The target is a putative acetyltransferase from Lactobacillales.

Target sequence: MILTIETLSVQPNQALQTYLSNVDRLEGGFSNPADKSDLLNEHAFIAWLQRMDNHAHGIDLPAGFVNQTLYFFKNDDRYVGIGKLRHRLTPALYVDGGHIAYGGVPHELRGHGIGTDMLHLLLIEAQQLGIQTPRATTTLNNFASQHILQANGFTQVGKNKKHLIFELQKKQQ

Starting nanobody (VHH), numbered sequentially along the chain: QVQLQESGGGLVQAGGSLRLSCAASGNSISNLAMGWYRQAPGKEREFVAAILRTGSTYYADSVKGRFTISRDNAKNTVYLQMNSLKPEDTAVYYCASISLTYWGQGTQVTVSS

Co-folded model of the target and the binder:
């Protein structure tokens, strides 16, 4: 299964809007960045896309936020996943957020390596953003994501009430 | 457990071509996303190209259309075909897994004007 990765574009996109309306019912471990009001109609959705684009460029960031970019994953024309990269970490985000989060894989597509492919694509993007030691978060009950991270060189470095925190470990030569 | 060895670097005139090879030993890399990175003196290491386990490829903007990454899983080897080389491509090129768990020793590529 071949994935493409895209950042958002501030324009009508009914397929993405529909996908986001259902992401809370998909594979867990990733909080939907759009709420119900953002998805009510095309006008609201375009306004939300503009806010997410602003956040990627450091514009109008809410208190405690850093520059962050949303990524959407497609197989052919179907959205099959969502990811987020924070470009840097505050002390609070270092212990309770990390750089990388991803999820939203449709249930019928689980076990096809989509989660692993999403992680690899996000690592490429993180490298291009200058992130050398990425941290990833996943929920306590998302065993698939935990196994994917561990199989790809991440080690658990923390835990809080809702999340496990993983950090990519460099292998010594 | 994977050991990576690059080869194929050298000196080449601008506009020329080189093909780098990355041979893996110890374990199969067929399930790994693999990539090429480069580091010029005094600069940070930068991403060049990646190939996923599915065969999907990704390139830095600076090399798109000029470089081609490929893999031969039967030979446990990854390749980087570099065409239309420019002096700014001069760097040590490293083969690595995309997770950065495994790295090679690097091979020098020098492009003279």
């Amino acid at each position: 299964m071949i994935l493409t990765i895209e950042t958002l574009s501030v324009q009508p996109n009914q397929a993405l809007q529909t996908y986001l309306s259902n992401v809370d019912r998909l594979e867990g471990g990733f909080s939907n960045p759009a709420d119900k009001s953002d998805l009510l109609n095309e006008h609201a959705f375009i306004a939300w896309l503009q806010r997410m684009d602003n956040h990627a460029h450091g514009i109008d960031l809410p208190a405690g936020f850093v520059n962050q970019t949303l990524y959407f994953f497609k197989n052919d024309d179907r959205y099959v996943g969502i990811g987020k990269l924070r470009h840097r970490l505050t002390p609070a985000l270092y212990v309770d957020g990390g750089h990388i989060a991803y999820g939203g894989v449709p249930h019928e597509l689980r076990g096809h390596g989509i989660g692993t492919d999403m992680l690899h694509l996000l690592l490429i993007e993180a490298q291009q953003l200058g992130i050398q030691t990425p941290r990833a978060t996943t929920t306590l009950n998302n065993f698939a994501s935990q196994h994917i991270l561990q199989a790809n060189g991440f080690t658990q470095v923390g835990k809080n009430k809702k999340h496990l925190i993983f950090e990519l470990q460099k292998k010594q030569q | 457990q994977v050991q990576l060895q690059e080869s194929g670097g050298g000196l080449v005139q601008a506009g020329g071509s080189l093909r780098l090879s990355c041979a893996a030993s110890g374990n199969s890399i067929s399930n790994l996303a693999m990539g090429w990175y480069r580091q010029a003196p005094g600069k940070e290491r930068e991403f060049v190209a990646a190939i996923l386990r599915t065969g999907s490829t990704y390139y830095a903007d600076s090399v798109k259309g000029r470089f081609t990454i490929s893999r031969d899983n039967a030979k446990n080897t990854v390749y980087l075909q570099m065409n239309s080389l420019k002096p700014e491509d001069t760097a040590v090129y490293y083969c690595a897994s995309i997770s950065l768990t495994y790295w090679g020793q690097g091979t020098q590529v020098t492009v003279s004007s």

Every structure and effect on binding described here is computed by a predictive model, not measured.

Q: I only have budget for variants predicted to bind better. Does changing the binder's leucine 52 to arginine qualify?

A: It doesn't; predicted binding goes down. Leu52, in CDR2, rests against the target's Leu121, and with arginine there the model cannot place the binder reliably. A long, charged side chain probably suits this hydrophobic contact poorly. The starting sequence remains the working design.

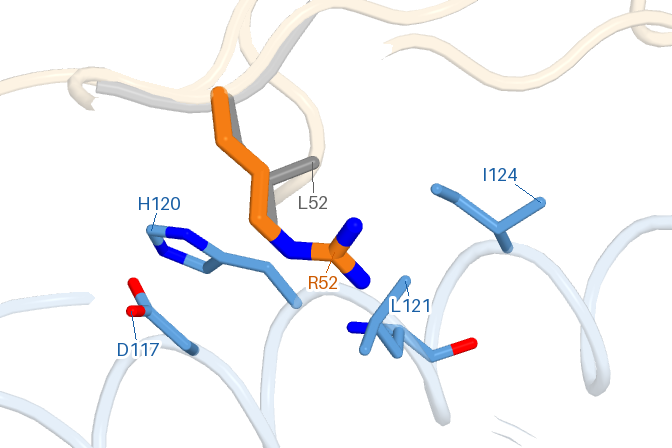
Leucine 52 to arginine, overlaid on the earlier pose, with the old side chain gray, the new one orange, and target Asp117, His120, Leu121 and Ile124 blue. The close-ups each come from a single predicted structure, whose polar contacts are dashed; the text goes by what most predictions agree on, which may be fewer bonds.

Q: What does changing the binder's tyrosine 58 to arginine do to predicted affinity?

A: It raises it, and the edit enters the working design. In CDR2, Tyr58 hydrogen-bonds to the backbone of target Leu3 and lies against target Leu121 and Ile124. Arginine keeps only the Ile124 contact, and binder Leu100 loses its contact with target Leu168. These losses do not explain the gain.

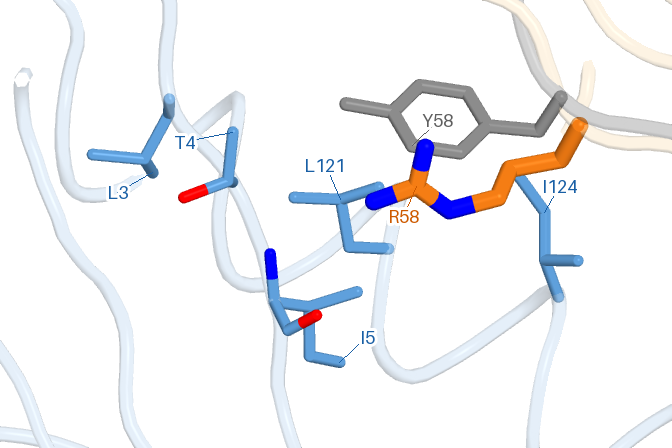
Tyrosine 58 to arginine, with target Leu3, Thr4, Ile5, Leu121 and Ile124.

Q: Is the variant changing binder arginine 58 to alanine worth synthesizing for tighter binding?

A: No, it is predicted to bind far worse. Arg58 leans on target Ile124, whereas the alanine variant has no dependable placement. A methyl group is probably too short to reach the target from here. Arg58 stays.

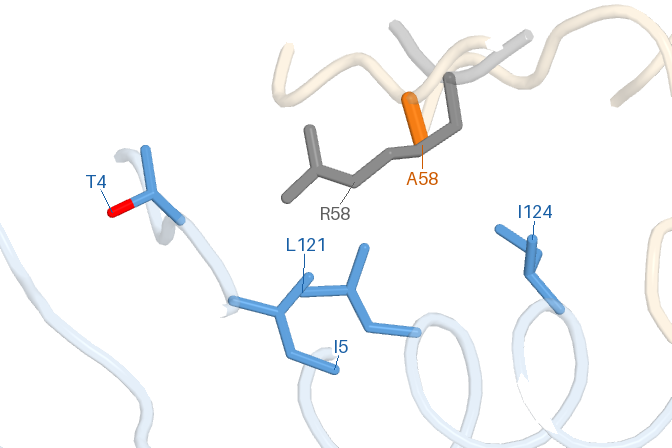
Arginine 58 to alanine, with target Thr4, Ile5, Leu121 and Ile124.

Q: Does changing the binder's threonine 54 to serine give a better, worse or equivalent design?

A: A far better one, by prediction, and Ser54 is carried forward. In CDR2, Thr54 only grazes target Met1, Ile2 and Asp117, while serine forms a hydrogen bond to Asp117. Removing the methyl group may let the hydroxyl turn toward the carboxylate. The gain comes even though binder Arg53 loses its salt bridge to that same aspartate.

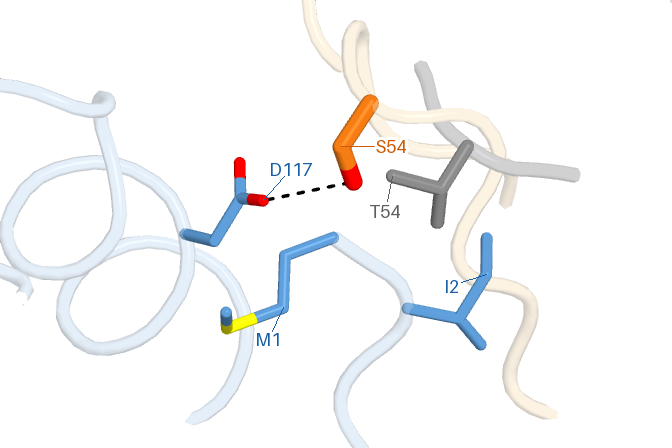
Threonine 54 to serine, with target Met1, Ile2 and Asp117.

Q: Is changing the binder's threonine 101 to tryptophan enhancing, neutral or detrimental for predicted affinity?

A: Detrimental, so Thr101 stays. This CDR3 threonine just brushes target Lys171. Tryptophan spreads over target Leu123, Ala126, Gln127, Pro134, Leu168 and Lys170, hydrogen-bonds to the backbone of Gln132, and pairs backbone to backbone with Lys171.

Elsewhere, however, binder Tyr37 and Ile98 lose their hydrogen bonds to target Gln127, and binder Arg45 comes near the like-charged target Lys170. Binder Arg58 trades target Ile124 for Ile5, and binder Ser56 meets target Ile2. The large ring seems to win its contacts by disturbing the rest of the interface.

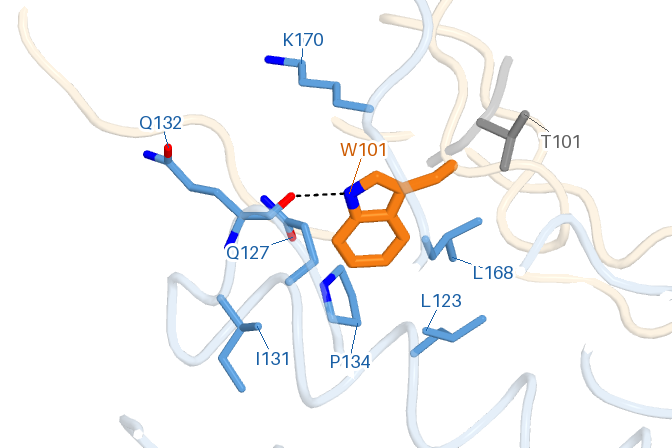
Threonine 101 to tryptophan, with the old binder overlaid on the new pose, among target Leu123, Gln127, Gln132, Pro134, Leu168 and Lys170.

Q: With a budget only for predicted improvements, does changing the binder's arginine 58 to lysine qualify?

A: It doesn't; predicted binding is about flat. By this step, Arg58 in the working design contacts target Leu121 and Ile124 and forms a salt bridge with Glu125. Lysine does all of this and also touches target Ile5, which suggests that either long, positive side chain serves. Arginine is retained.

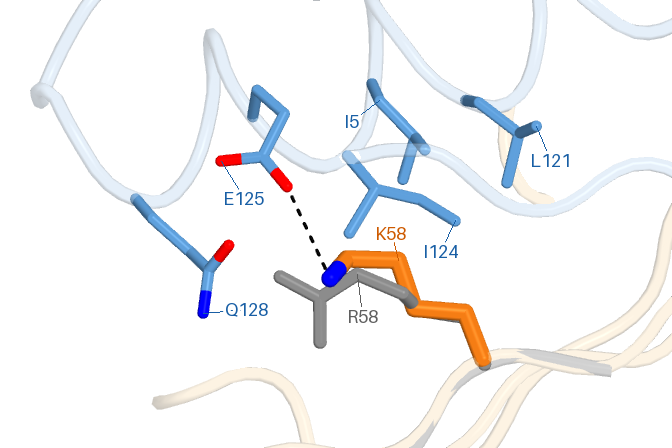
Arginine 58 to lysine, with target Ile5, Leu121, Ile124, Glu125 and Gln128.

Q: What happens to computed affinity on changing the binder's serine 56 to threonine?

A: It rises, and Thr56 joins the working design. At this CDR2 position, both residues hydrogen-bond to the backbone of target Leu3. Threonine also reaches target Leu121, and binder Ile98 gains contact with target His120. The extra methyl group plausibly adds hydrophobic contact without costing the hydrogen bond.

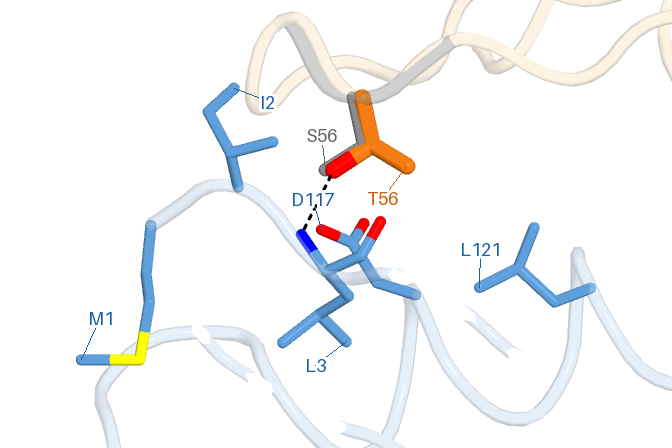
Serine 56 to threonine, with target Met1, Ile2, Leu3, Asp117 and Leu121.

Q: If my goal is tighter binding, is changing the binder's serine 99 to alanine worth a synthesis?

A: Probably not; predicted binding looks unchanged. Ser99, in CDR3, only skims target Asn152 and Leu168, and alanine settles against Asn152. The hydroxyl appears to contribute little, and removing it brings no clear benefit. The edit is not kept.

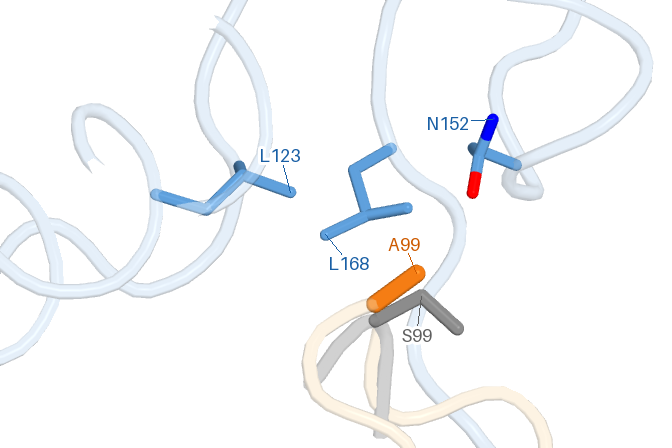
Serine 99 to alanine, with target Leu123, Asn152 and Leu168.

Q: How does changing the binder's isoleucine 98 to phenylalanine rate: better, worse or equivalent?

A: It gives a far worse predicted binder. Ile98, in CDR3, sits against target His120 and Ile124, and its backbone hydrogen-bonds to target Gln127. Phenylalanine keeps those side-chain contacts and adds target Leu123, but the hydrogen bond disappears. Fitting the ring may push the backbone out of position. Ile98 stays.

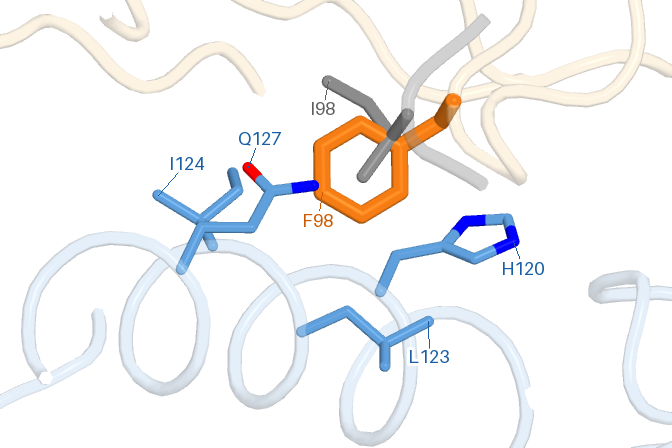
Isoleucine 98 to phenylalanine, with target His120, Leu123, Ile124 and Gln127.

Q: How would you classify changing the binder's alanine 33 to threonine: enhancing, neutral or detrimental?

A: Detrimental to modelled affinity, so Ala33 remains. This CDR1 alanine touches target His120. Threonine keeps that contact and adds a hydrogen bond to the histidine, while binder Ala50 and Ile98 pick up target Ile124 and Leu123, respectively. The contacts do not account for the decline, though a branched, polar residue may be awkward to bury here.

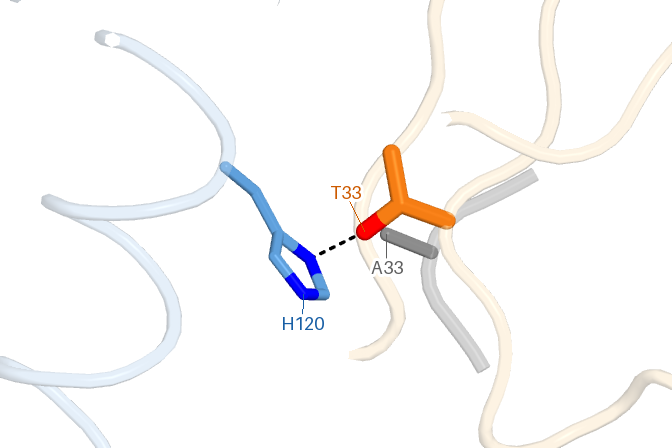
Alanine 33 to threonine, beside target His120.

Q: I can pay only for variants expected to bind more tightly. Does changing the binder's threonine 56 to methionine qualify?

A: It doesn't; predicted binding falls sharply. Methionine still meets target Leu121 but gives up the hydrogen bond to the Leu3 backbone. Target Asp117 also loses its contact with binder Leu52 and its hydrogen bond with binder Ser54. The return of binder Arg53's salt bridge and added contacts at binder Ala50 and Ile98 do not compensate. A short hydroxyl side chain probably helps seat this loop, and Thr56 stays.

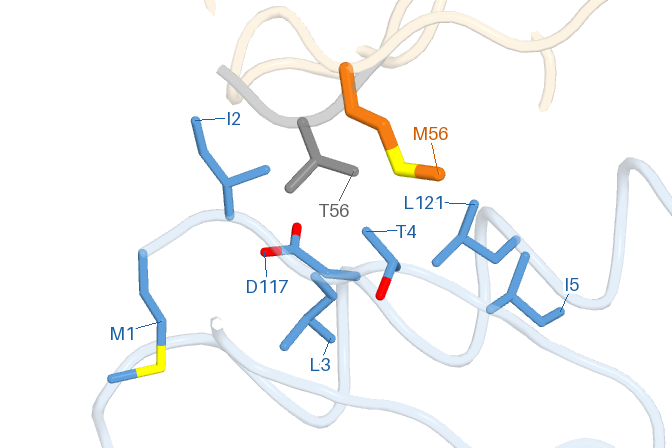
Threonine 56 to methionine, with target Met1 through Ile5, Asp117 and Leu121.

Q: With Thr56 now in the binder, what does changing its arginine 58 to lysine do to predicted affinity?

A: It leaves it about unchanged. Lysine preserves the contact with target Ile124 and the salt bridge to Glu125, while exchanging target Leu121 for Ile5. Length and charge again seem to matter more than the exact end group. The working design keeps arginine.

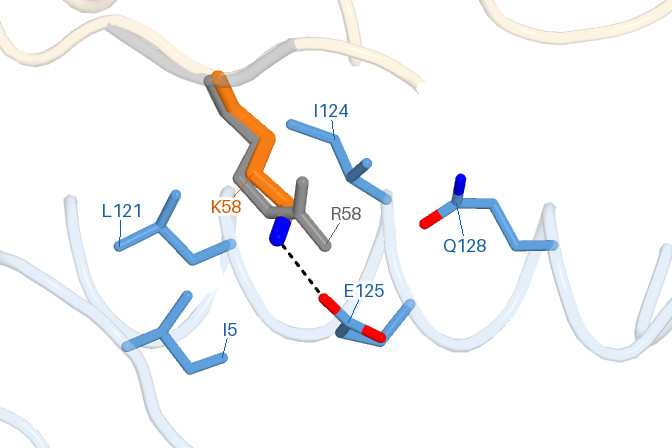
Arginine 58 to lysine, near target Ile5, Leu121, Ile124, Glu125 and Gln128.

Q: Is the variant changing binder isoleucine 98 to leucine worth making for tighter binding?

A: No, it is expected to bind far worse. Leucine holds on to target Ile124 but loses isoleucine's contact with target His120 and its backbone hydrogen bond to target Gln127. The two residues are equal in size, so shape is the likely cause: isoleucine branches closer to the backbone. Ile98 is retained.

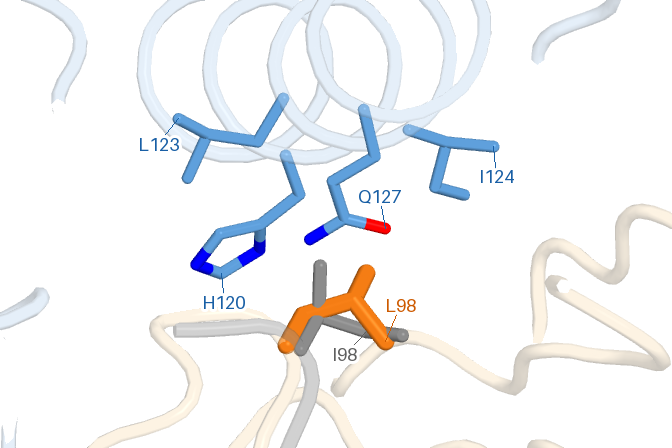
Isoleucine 98 to leucine, with target His120, Leu123, Ile124 and Gln127.

Q: Is the binder better, worse or equivalent after changing its serine 54 to isoleucine?

A: Far worse in the prediction, so Ser54 stays. Isoleucine presses against target Ile2 and Asp117, but its side chain cannot replace serine's hydrogen bond to the aspartate. Covering a carboxylate with hydrocarbon is probably costly, even though binder Arg53 regains its salt bridge and binder Ala50 meets target Ile124.

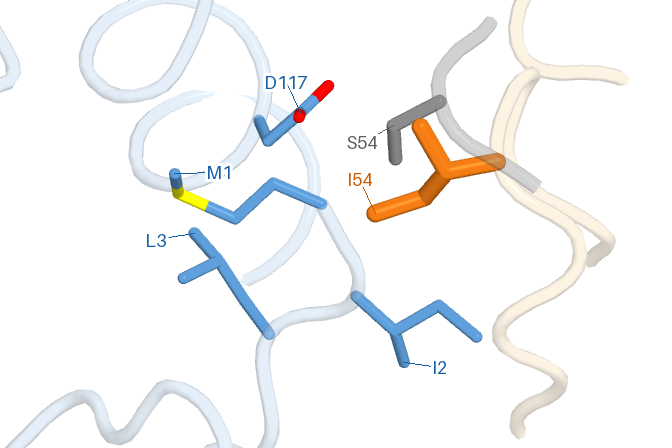
Serine 54 to isoleucine, with target Met1, Ile2, Leu3 and Asp117.

Q: For computed affinity, is changing the binder's serine 54 to asparagine enhancing, neutral or detrimental?

A: Strongly detrimental, and the edit is dropped. Asparagine keeps a hydrogen bond to target Asp117, adds one to the Met1 backbone and touches Ile2. Binder Arg53 bonds to target Asp117 and the Gly113 backbone, and binder Ala50 meets target Ile124, but binder Ile98 loses target His120.

The contacts alone do not explain so large a drop. Since threonine, isoleucine and asparagine all trail serine by a wide margin, position 54 may have room only for a very small side chain.

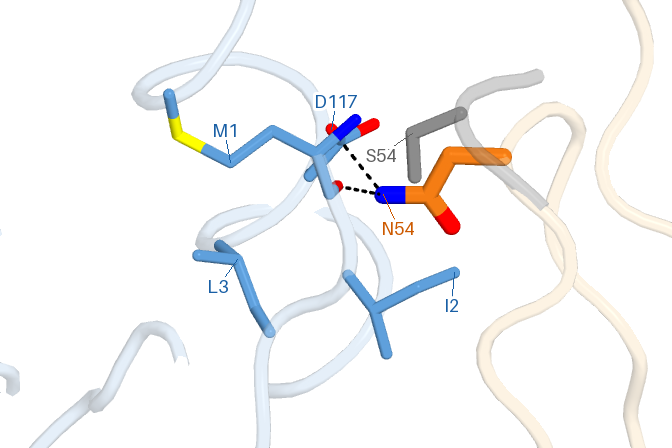
Serine 54 to asparagine, with target Met1, Ile2, Leu3 and Asp117.

Q: My budget covers only predicted gains in binding. Does changing the binder's serine 99 to glutamine qualify?

A: It qualifies; predicted binding goes up, and Gln99 enters the working design. Where serine hardly reaches the target, glutamine hydrogen-bonds to target His120 and Asn152 and lies along Leu168. Binder Thr101 also closes in on target Lys171. The longer side chain apparently carries its amide to partners that neither serine nor alanine bonds with.

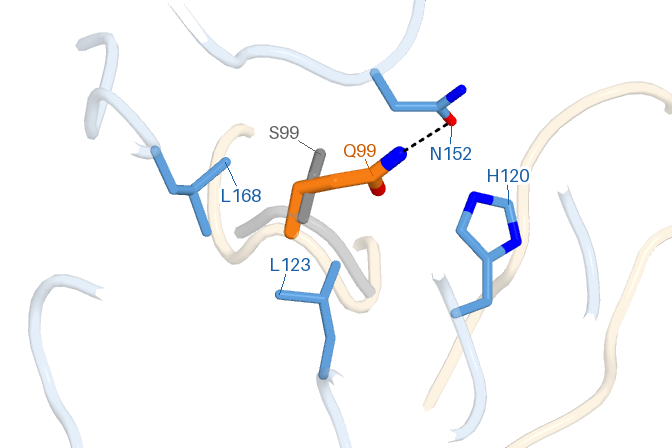
Serine 99 to glutamine, with target His120, Leu123, Asn152 and Leu168.

Q: What does changing the binder's threonine 101 to serine do to modelled affinity?

A: It leaves it essentially unchanged. Thr101 now rests on target Lys171, whereas serine makes only glancing contact with it. That interaction therefore seems to matter little. Threonine is kept.

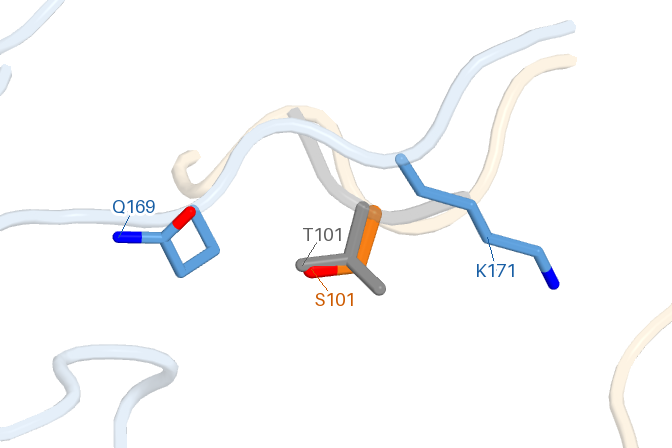
Threonine 101 to serine, with target Gln169 and Lys171.

Q: Is changing the binder's leucine 52 to asparagine worth a synthesis if I want tighter binding?

A: No, predicted binding is far worse, and Leu52 stays. At this step the leucine nestles among target Asp117, His120 and Leu121, while the asparagine variant yields no trustworthy arrangement of the complex. With both a charged and a neutral polar replacement faring worse, this position probably needs a hydrophobic side chain.

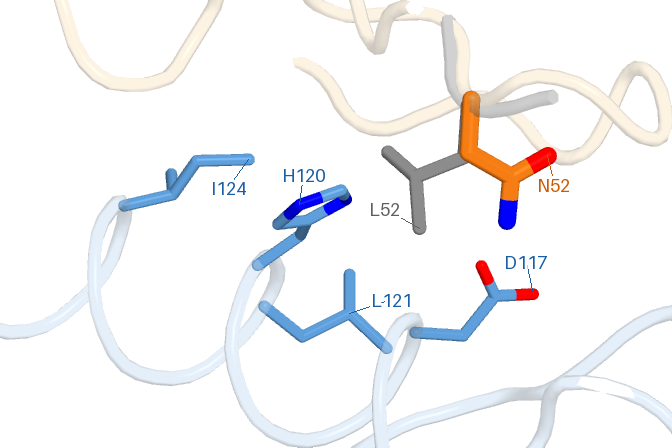
Leucine 52 to asparagine, overlaid on the earlier pose, with target Asp117, His120, Leu121 and Ile124.

The best design overall carries four edits: threonine 54 to serine, serine 56 to threonine, tyrosine 58 to arginine and serine 99 to glutamine. It is predicted to bind far better than the start, and its interface is modelled with confidence.

Final sequence: QVQLQESGGGLVQAGGSLRLSCAASGNSISNLAMGWYRQAPGKEREFVAAILRSGTTRYADSVKGRFTISRDNAKNTVYLQMNSLKPEDTAVYYCASIQLTYWGQGTQVTVSS

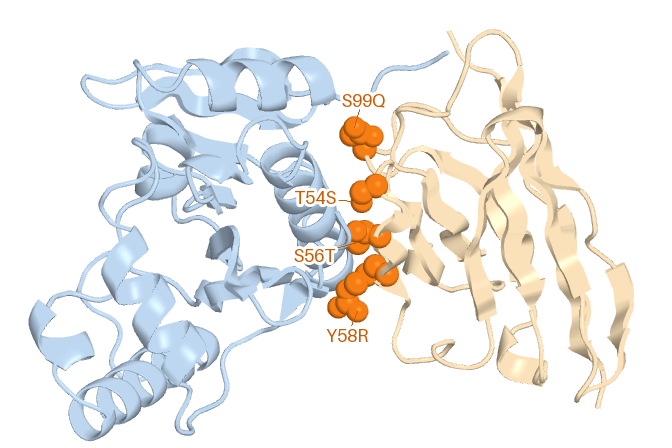
The whole final complex, with the target pale blue, the binder pale orange and the side chains that differ from the start as orange spheres.

The predictions favor a binder that covers the target's helical stretch from Asp117 to Gln128 with hydrophobic side chains and places polar bonds around them. In the binder, Leu52 lies against target Asp117, His120 and Leu121, while a small Ala33 and a beta-branched Ile98 both meet target His120. Binder Phe47 and Ala50 cover target Ile124, and binder Tyr37 joins the Ile98 backbone in bonding to target Gln127, although positions 37, 47 and 50 are untested.

Around this core, the predictions favor serine at binder position 54 for target Asp117, and threonine at 56 for target Leu121 and the Leu3 backbone. Position 58 does best with arginine or lysine, reaching target Ile124 and Glu125, and position 99 with glutamine, reaching target His120 and Asn152. Position 101 accepts threonine or serine.

They disfavor polar replacements at binder position 52, anything tried that is larger than serine at 54, methionine at 56, alanine at 58, and leucine or phenylalanine at 98. Threonine at 33 and tryptophan at 101 also lower predicted binding despite adding contacts, so extra contact alone is a poor guide against this target.